# An antibody Fv against a DUF1858 domain: edits at a helix and loop site

This site asks a binder to cover exposed hydrophobic side chains while accommodating the charged and polar groups among them. The target, a DUF1858 domain-containing protein from a Nitrospirota bacterium, presents leucine, proline and methionine on helices, beside a loop bearing glutamate, tyrosine, histidine and aspartate. Nothing here is measured: every structure and every effect on binding is a model's prediction.

Target sequence: MLKKMKKEDINPDTKISALLQEHPELMDFFLSLGLCGCEYGHDPSLGWPLWRAAKEKNLQVKELIEEIKKRLP

Starting Fv: VH: QVQLQESGPELVKPGASVKISCKASGYTFTTYSFSWVKQSNGKSLEWIGIIYNKDGDTNYNQKFKGKATLTVDQASSTAYMQLNSLTSEDSAVYYCVRGEIKGKKKEYWGQGTTLTVSS VL: DIVLTQSPSSIYASLGERVTLTCKASQDIYKRLNWFQQKPGKSPKTLIYRTSNLKDGVPSRFSGGGSGQDYSLTISSLEFEDIGIYYCLQYLLLPYTFGGGTRLEIK

Computed backbone of the complex, before any changes:
């Protein structure tokens, strides 16, 4: 079964870890928002859905998704 | 200074379940994680999963889904890992690892719990 | 899963020698790599986080470096207390994965 995530499949319930599985180049973007906190492997945001990440950073999830899509081919 | 105390060695029969505890001392209000690591044959290390105290969120290595269940008791600063349907392949030393998420971002390892599953 | 390949599997070195351990990842891990030391009969202990950051209390003879897929841990002058097994761990992607370890012995 094909598991590749398409740009169009990205929605508020998509986990950051699933995005990074397919698109590890997004790591610097998430770091710039203070997400994933990837300094030593204990930051909870890697497992968060995008709606939770947006809430924690006082962003609209729709805007976060649009920024992610801009960085994908 | 944080210390982690894991529960003592376990000798169990195949098919049983076991619950390993990991108690942290010296903290009351920090945001933290507990992760669990399996060490087989005194060398091979595998990451089992992680649980966060704030919301009880978990991330599991898919290999251990159904095998391991992680919980945390915030009041006692104790993490638990339940291992189900034990086989000889589950015999290993199990470590808990506590990470501080805010503040100093320190990481602490427990002393390990030896699990022996014997027929 | 991201595979970490540690080499060599064993090192035999003299006191005072410079020792370098390597950890190669199956893909770019953007420096999300930690190093651990396990002395005989003890639990693992974190030495270095995020490639090159020395954890408090770790002797300055330890250093780490690398980028992309290629990472290293260096002991500038080997001491007897450095005997043990050294592991790398990637934490870029779930599941987190460890290398197979490098055993360090003194001749």
């Amino acid at each position: 079964m094909l598991k590749k995530m398409k740009k169009e499949d990205i929605n508020p319930d998509t986990k950051i870890s699933a995005l990074l599985q397919e698109h590890p180049e997004l790591m610097d973007f998430f770091l710039s928002l203070g997400l994933c906190g990837c300094e030593y492997g204990h930051d909870p945001s890697l497992g968060w859905p995008l709606w939770r990440a947006a809430k924690e950073k006082n962003l609209q999830v729709k805007e976060l998704i649009e920024e992610i899509k801009k960085r994908l081919p | 200074q944080v210390q982690l105390q894991e529960s003592g060695p376990e000798l169990v029969k195949p098919g049983a379940s076991v619950k390993i505890s990991c108690k942290a001392s010296g903290y009351t209000f920090t945001t933290y994680s507990f992760s669990w690591v399996k060490q087989s044959n005194g060398k091979s290390l595998e990451w089992i999963g992680i649980i966060y105290n704030k919301d009880g969120d978990t991330n599991y290595n898919q290999k251990f889904k159904g095998k391991a269940t992680l919980t945390v008791d915030q009041a006692s600063s104790t993490a638990y890992m339940q291992l189900n349907s034990l086989t000889s392949e589950d015999s290993a030393v199990y470590y808990c690892v506590r990470g501080e998420i805010k503040g100093k971002k320190k990481e602490y390892w427990g002393q390990g719990t030896t699990l022996t599953v014997s027929s | 899963d991201i595979v970490l390949t540690q080499s060599p599997s064993s090192i035999y070195a003299s006191l005072g020698e410079r020792v370098t351990l390597t950890c190669k990842a199956s893909q770019d891990i953007y420096k999300r790599l930690n190093w651990f030391q396990q002395k005989p009969g003890k639990s693992p202990k974190t030495l270095i986080y995020r490639t090159s950051n020395l954890k408090d209390g770790v002797p300055s003879r330890f250093s780490g470096g690398g980028s992309g897929q290629d990472y290293s841990l260096t002991i500038s002058s080997l001491e007897f207390e450095d005997i043990g097994i050294y592991y790398c761990l990637q934490y870029l992607l779930l599941p987190y994965t460890f290398g197979g370890g490098t055993r360090l012995e003194i001749k």

Numbering runs sequentially along each chain and follows no antibody scheme. Initially, the light chain covers the target's helical patch from Ser17 to Leu31, both chains meet the target loop from Glu39 to Pro44, and heavy-chain Asp55 and Asp57 pair with target Arg52.

## Heavy-chain Gly99Val and Ile101Gly

The first variant has valine in place of heavy-chain Gly99, which grazes target His42, and glycine in place of heavy-chain Ile101, which rests on target Pro44. Predicted binding is greatly reduced, and no reliable pose emerges. A branched side chain may crowd position 99, or the lost hydrophobic contact may matter.

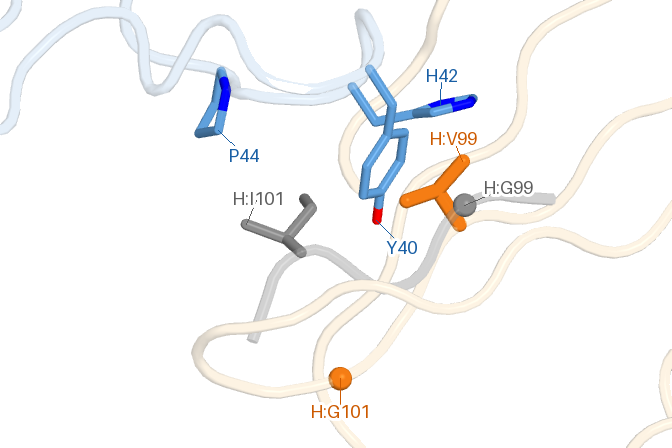
Heavy-chain Gly99Val and Ile101Gly, laid onto the earlier pose near target Tyr40, His42 and Pro44, with old side chains gray, new ones orange and target residues blue. Only one of the repeated predictions is pictured each time, with dashes for its possible hydrogen bonds; the description keeps to bonds found in a majority of the models.

## Heavy-chain Tyr52Phe and Gly99Thr

Phenylalanine in place of heavy-chain Tyr52 comes with threonine in place of heavy-chain Gly99, next to target His42. The tyrosine lies against target Asp43 and Pro44 and hydrogen-bonds to the Asp43 backbone. This variant scores far below the starting design and cannot be placed with confidence. Threonine branches close to the backbone as valine does, suggesting a shared problem, though the missing tyrosine hydroxyl could contribute.

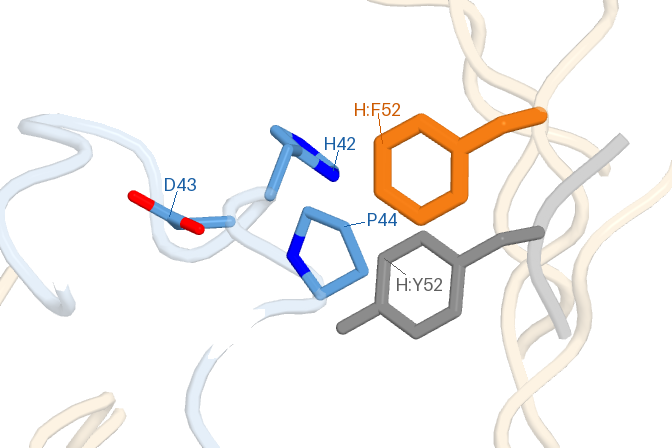
Heavy-chain Tyr52Phe with target His42, Asp43 and Pro44.

## Light-chain Leu92Met and Leu93Thr

In CDR-L3, methionine in place of light-chain Leu92 accompanies threonine in place of Leu93. The first leucine touches target Met27, the second target Leu20 and Gln21. The modelled interface improves, and both edits are carried forward.

Light-chain Met92 spreads across target Leu20, Pro24 and Met27, while light-chain Thr93 stays against target Gln21. A flexible, unbranched side chain plausibly follows this hydrophobic patch better, helped by a smaller neighbour. The gain comes even though heavy-chain Tyr52 loses its hydrogen bond.

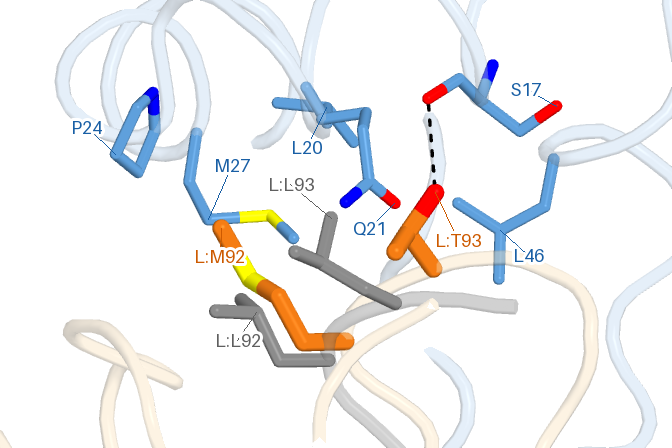
Light-chain Leu92Met and Leu93Thr with target Leu20, Gln21, Pro24 and Met27.

## Heavy-chain Tyr52Phe, Lys105Gln and Glu107Met, light-chain Tyr96Met

The heavy chain takes phenylalanine in place of Tyr52, glutamine in place of Lys105 and methionine in place of Glu107; the light chain takes methionine in place of Tyr96. Beforehand, these residues respectively cover target Asp43 and Pro44, form a salt bridge with Glu39, hydrogen-bond to His42, and hydrogen-bond to the Gly41 backbone. The modelled interface deteriorates sharply.

The replacements still touch the target loop, but that salt bridge and those hydrogen bonds disappear. Removing so much polar pairing together probably outweighs the remaining packing.

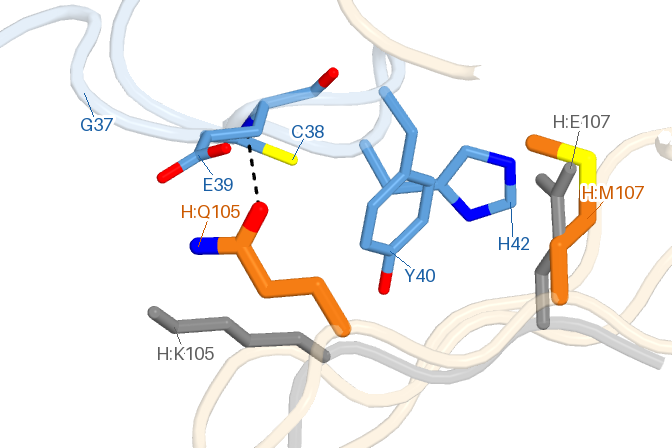
Heavy-chain Lys105Gln and Glu107Met with target Cys38, Glu39, Tyr40 and His42.

## Heavy-chain Lys105Pro, light-chain Tyr30Arg

Proline in place of heavy-chain Lys105, which engages target Glu39 and Tyr40, is paired with arginine in place of light-chain Tyr30, which lies on target Pro24 and Met27. Predicted affinity rises, making this the best design so far.

The arginine preserves that packing and adds a salt bridge with target Asp28 and a hydrogen bond to the target Pro24 backbone. Its long stem and charged tip seem suited to a hydrophobic patch with an acidic edge. The proline rests on target Tyr40 without the lysine's salt bridge and may stiffen CDR-H3.

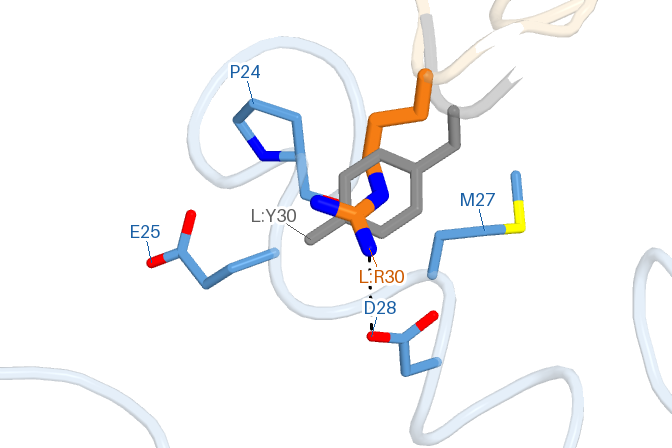
Light-chain Tyr30Arg with target Pro24, Glu25, Met27 and Asp28.

## Heavy-chain Tyr52Trp, light-chain Asn34Ile

This variant puts tryptophan in place of heavy-chain Tyr52, on target Asp43 and Pro44, and isoleucine in place of light-chain Asn34, which hydrogen-bonds to the target Tyr40 backbone. By the model, it is much less likely to bind.

Tryptophan retains only target Pro44, and isoleucine touches target Tyr40 but cannot supply the hydrogen bond. Light-chain Leu94 also loses its backbone bond to target Ser17, so the fit may be disturbed more widely.

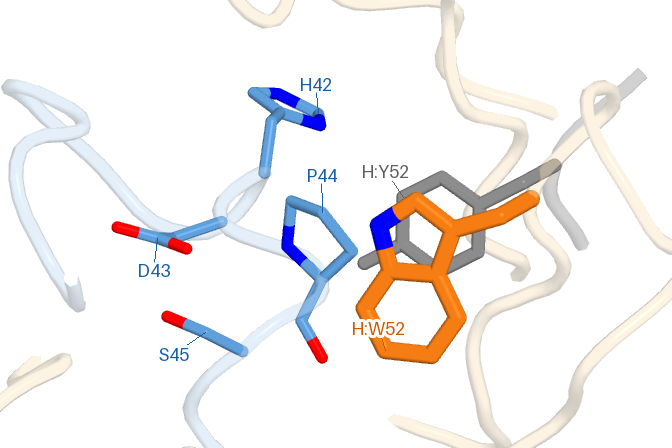
Heavy-chain Tyr52Trp with target His42, Asp43, Pro44 and Ser45.

## Heavy-chain Asp57Asn, light-chain Leu94Thr

Asparagine in place of heavy-chain Asp57, the salt-bridge partner of target Arg52, comes with threonine in place of light-chain Leu94, which sits against target Ser17 and Leu46. Predicted affinity falls steeply, with no dependable pose. Neutralising the charge and shrinking the hydrophobic side chain could each remove an anchor.

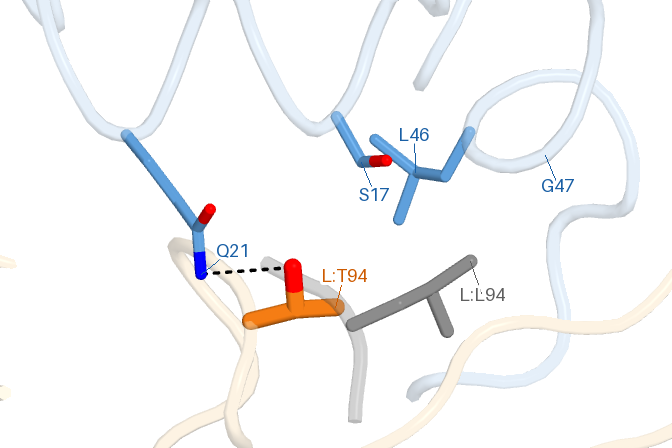
Light-chain Leu94Thr with target Ser17, Gln21, Leu46 and Gly47.

## Light-chain Gln27Gly and Tyr96Lys

Here the light chain has glycine in place of Gln27 and lysine in place of Tyr96. The old residues hydrogen-bond to the target backbone at Gln21 and Gly41 respectively, and the tyrosine also touches target Leu46. Predicted binding is essentially unchanged, and the edits are not kept.

Glycine makes no lasting contact, while lysine maintains the bond to target Gly41 without reaching Leu46. A hydrogen-bond donor, which the earlier methionine lacks, may matter more here than a ring.

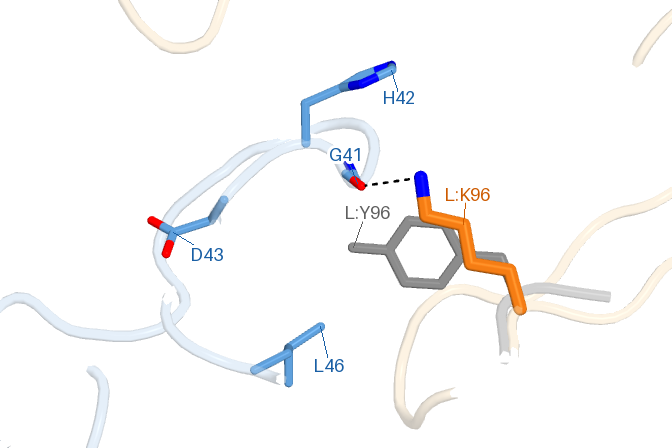
Light-chain Tyr96Lys with target Gly41, His42, Asp43 and Leu46.

## Heavy-chain Pro105Phe, light-chain Met92Tyr

The edits are phenylalanine in place of heavy-chain Pro105, on target Tyr40, and tyrosine in place of light-chain Met92, on target Leu20, Pro24 and Met27. The variant scores below the best design so far.

The tyrosine gains a hydrogen bond to the target Leu20 backbone but leaves Pro24. Phenylalanine still meets target Tyr40, yet the backbones of heavy-chain Glu100 and Lys106 lose their bonds to it, suggesting that CDR-H3 sits less well without proline.

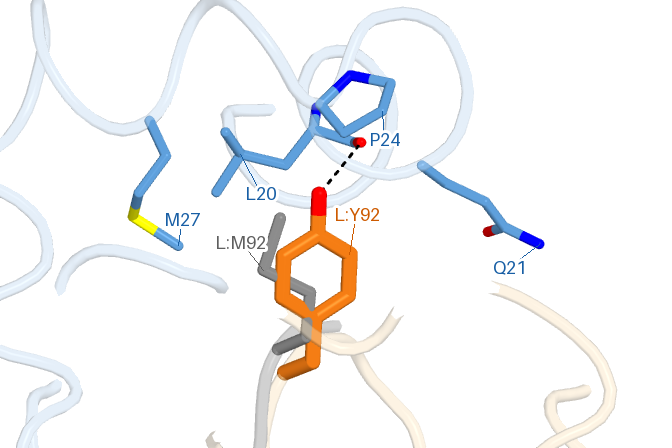
Light-chain Met92Tyr with target Leu20, Gln21, Pro24 and Met27.

## Heavy-chain Ser33His, light-chain Arg50Tyr

Histidine in place of heavy-chain Ser33, which hydrogen-bonds to target His42, joins tyrosine in place of light-chain Arg50, which forms a salt bridge with target Glu39. Predicted binding is reduced.

The new histidine merely leans on target His42, and the tyrosine hardly reaches target Glu39. Exchanging polar partners for rings probably serves this loop poorly.

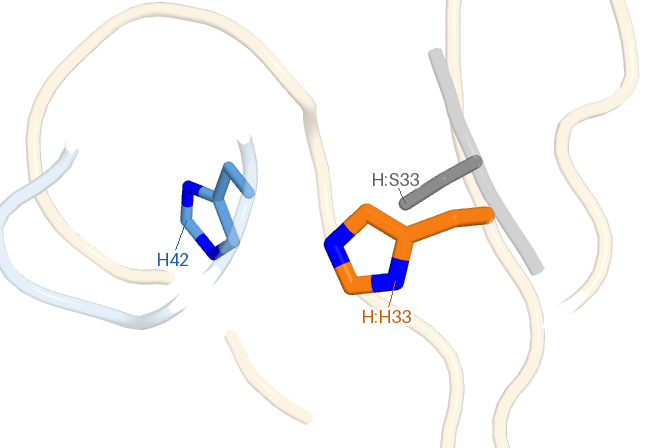
Heavy-chain Ser33His with target His42.

## Heavy-chain Ser33Tyr, Gly99Thr and Lys104Thr, light-chain Tyr91Leu

The heavy chain carries tyrosine in place of Ser33, the partner of target His42, and threonine in place of both Gly99 and Lys104, which skim target Tyr40. Leucine in place of light-chain Tyr91 replaces a ring that spans target Glu39 to Gly41 and bonds to the Glu39 backbone. The modelled interface deteriorates markedly.

The new tyrosine bonds to the target His42 backbone, but neither threonine holds a contact and leucine touches only target Gly41. CDR-H3 also loses backbone bonds to target Tyr40, so a looser hold on the loop is the likely cause.

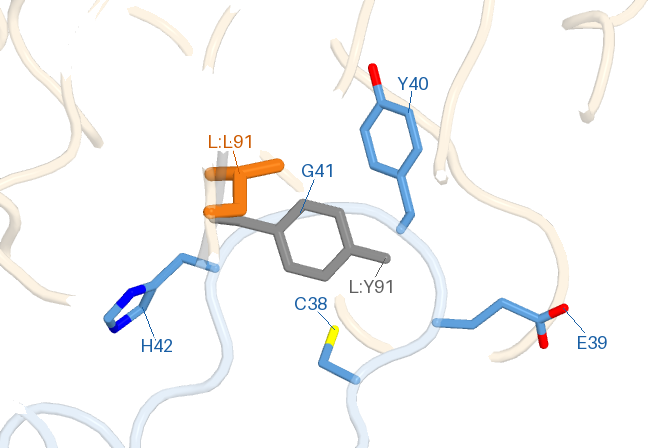
Light-chain Tyr91Leu with target Glu39, Tyr40, Gly41 and His42.

## Heavy-chain Gly99His, light-chain Thr93Trp

This variant has histidine in place of heavy-chain Gly99, just within reach of target Tyr40 and His42, and tryptophan in place of light-chain Thr93, on target Leu20 and Gln21. Predicted affinity falls a long way.

The pose shifts: histidine meets target His42, tryptophan lies over target Pro24 and Met27, and CDR-H3 gives up backbone bonds to target Tyr40. Either ring may be too bulky for the earlier arrangement.

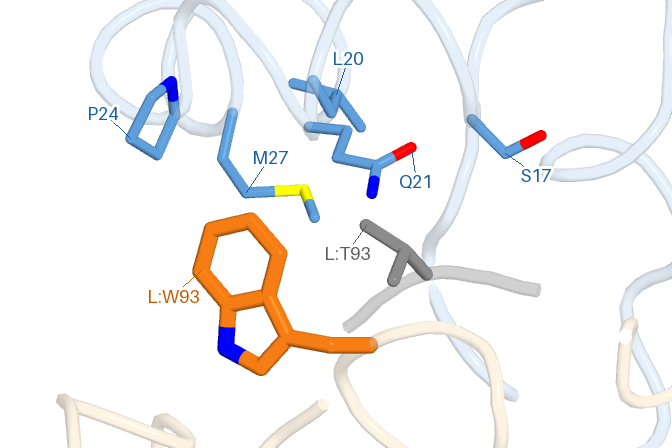
Light-chain Thr93Trp with target Leu20, Gln21, Pro24 and Met27.

## Heavy-chain Ser33Asn, light-chain Arg32Met

Asparagine in place of heavy-chain Ser33, hydrogen-bonded to target His42, accompanies methionine in place of light-chain Arg32, which lies against target Met27. The variant scores far below the best design so far, and its pose is uncertain. Space beside target His42 may be tight; the earlier contacts do not show why the arginine's charge would matter.

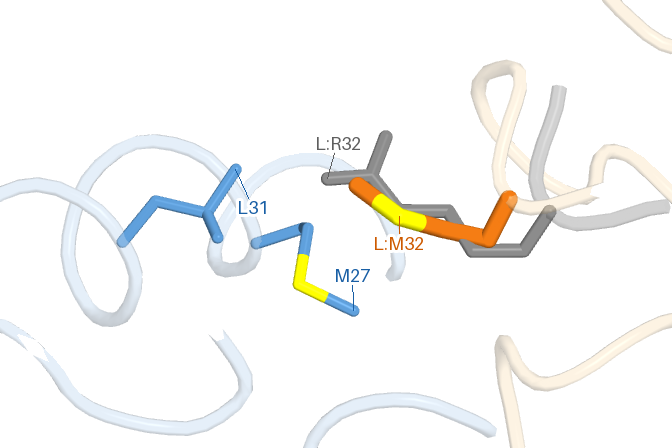
Light-chain Arg32Met with target Met27 and Leu31.

## Heavy-chain Thr58Ile and Gly99Asn, light-chain Gln27Leu and Lys55Ala

The heavy chain takes isoleucine in place of Thr58 and asparagine in place of Gly99; the light chain takes leucine in place of Gln27 and alanine in place of Lys55. The glycine brushes target Tyr40 and His42, the glutamine bonds to the target Gln21 backbone, and the others have no stable target contact. Predicted binding is improved, and all four edits are kept.

Asparagine settles against target Tyr40 and leucine against target Gln21, while isoleucine and alanine still make no steady contact. Heavy-chain Tyr52 and Asp57 gain packing on target His42 and Pro44 respectively, although hydrogen bonds from heavy-chain Glu107 and light-chain Asn34 lapse. Asparagine, smaller than histidine and branching farther out than valine or threonine, may fit where they do not, but its contribution is not isolated.

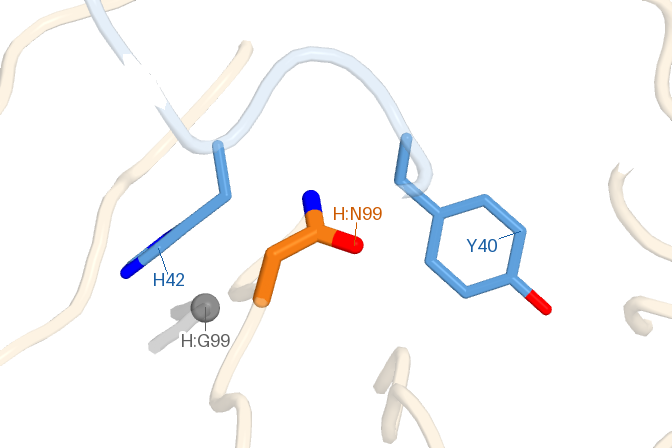
Heavy-chain Gly99Asn with target Tyr40 and His42.

## Heavy-chain Pro105Lys, light-chain Asp28Asn

Lysine in place of heavy-chain Pro105, now against target Glu39 and Tyr40, comes with asparagine in place of light-chain Asp28, which touches target Pro24. This variant is less likely to bind, by the model.

The restored lysine contacts target Tyr40 without recovering its salt bridge, and the asparagine only grazes target Pro24. The result is consistent with proline helping to shape CDR-H3, though either edit could be responsible.

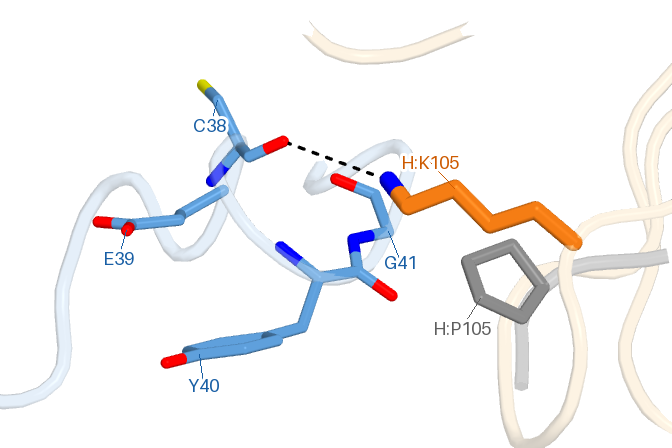
Heavy-chain Pro105Lys with target Cys38, Glu39, Tyr40 and Gly41.

## Heavy-chain Ser33Glu, light-chain Arg32Asn

Glutamate in place of heavy-chain Ser33, now scarcely touching target His42, is combined with asparagine in place of light-chain Arg32, on target Met27. Predicted binding is heavily reduced, and no credible pose is found. Every replacement tried for this serine is larger and appears in a poorer variant, hinting at limited room, although losing the arginine is another possible cause.

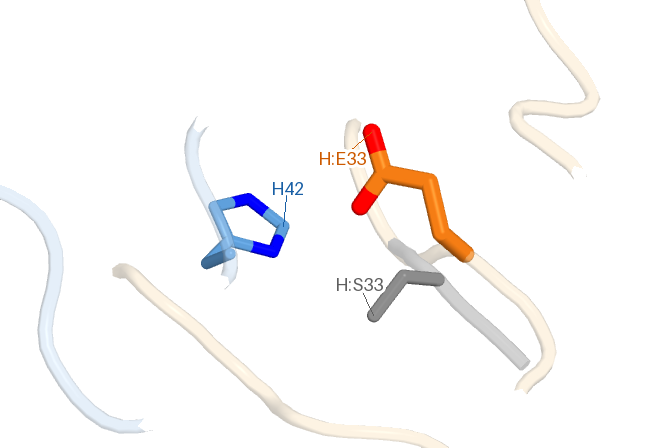
Heavy-chain Ser33Glu, laid onto the earlier pose beside target His42.

## The resulting design

The best design overall carries heavy-chain Ile58, Asn99 and Pro105 with light-chain Leu27, Arg30, Ala55, Met92 and Thr93. It scores far above the start, and its predicted interface is moderately confident.

Final Fv: VH: QVQLQESGPELVKPGASVKISCKASGYTFTTYSFSWVKQSNGKSLEWIGIIYNKDGDINYNQKFKGKATLTVDQASSTAYMQLNSLTSEDSAVYYCVRNEIKGKPKEYWGQGTTLTVSS VL: DIVLTQSPSSIYASLGERVTLTCKASLDIRKRLNWFQQKPGKSPKTLIYRTSNLADGVPSRFSGGGSGQDYSLTISSLEFEDIGIYYCLQYMTLPYTFGGGTRLEIK

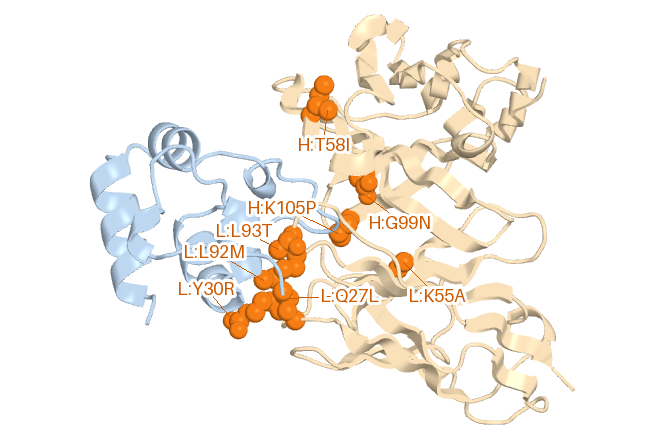
The final complex, with the target pale blue, the binder pale orange and side chains that differ from the start as orange spheres.

## What this target wants

On the target's Leu20, Pro24 and Met27 patch, the predictions favor flexible side chains: light-chain Met92, a small Thr93 beside it, and Arg30 reaching target Asp28. They also favor keeping light-chain Arg32 on target Met27 and light-chain Leu94 on target Ser17 and Leu46.

Around target Tyr40, they favor compact heavy-chain Asn99 and Pro105 with aromatic light-chain Tyr91. Heavy-chain Tyr52 covers target His42 to Pro44, heavy-chain Ile101 adds hydrophobic contact, and light-chain 96 appears to suit a hydrogen-bond donor near target Gly41. The favored designs pair light-chain Arg50 with target Glu39 and heavy-chain Asp57 with target Arg52.

The predictions argue against neutralising those pairs, enlarging heavy-chain Ser33, placing valine, threonine or histidine at heavy-chain 99, or putting large rings at light-chain 92 and 93. Because every variant combines edits, each preference for a single position remains an inference.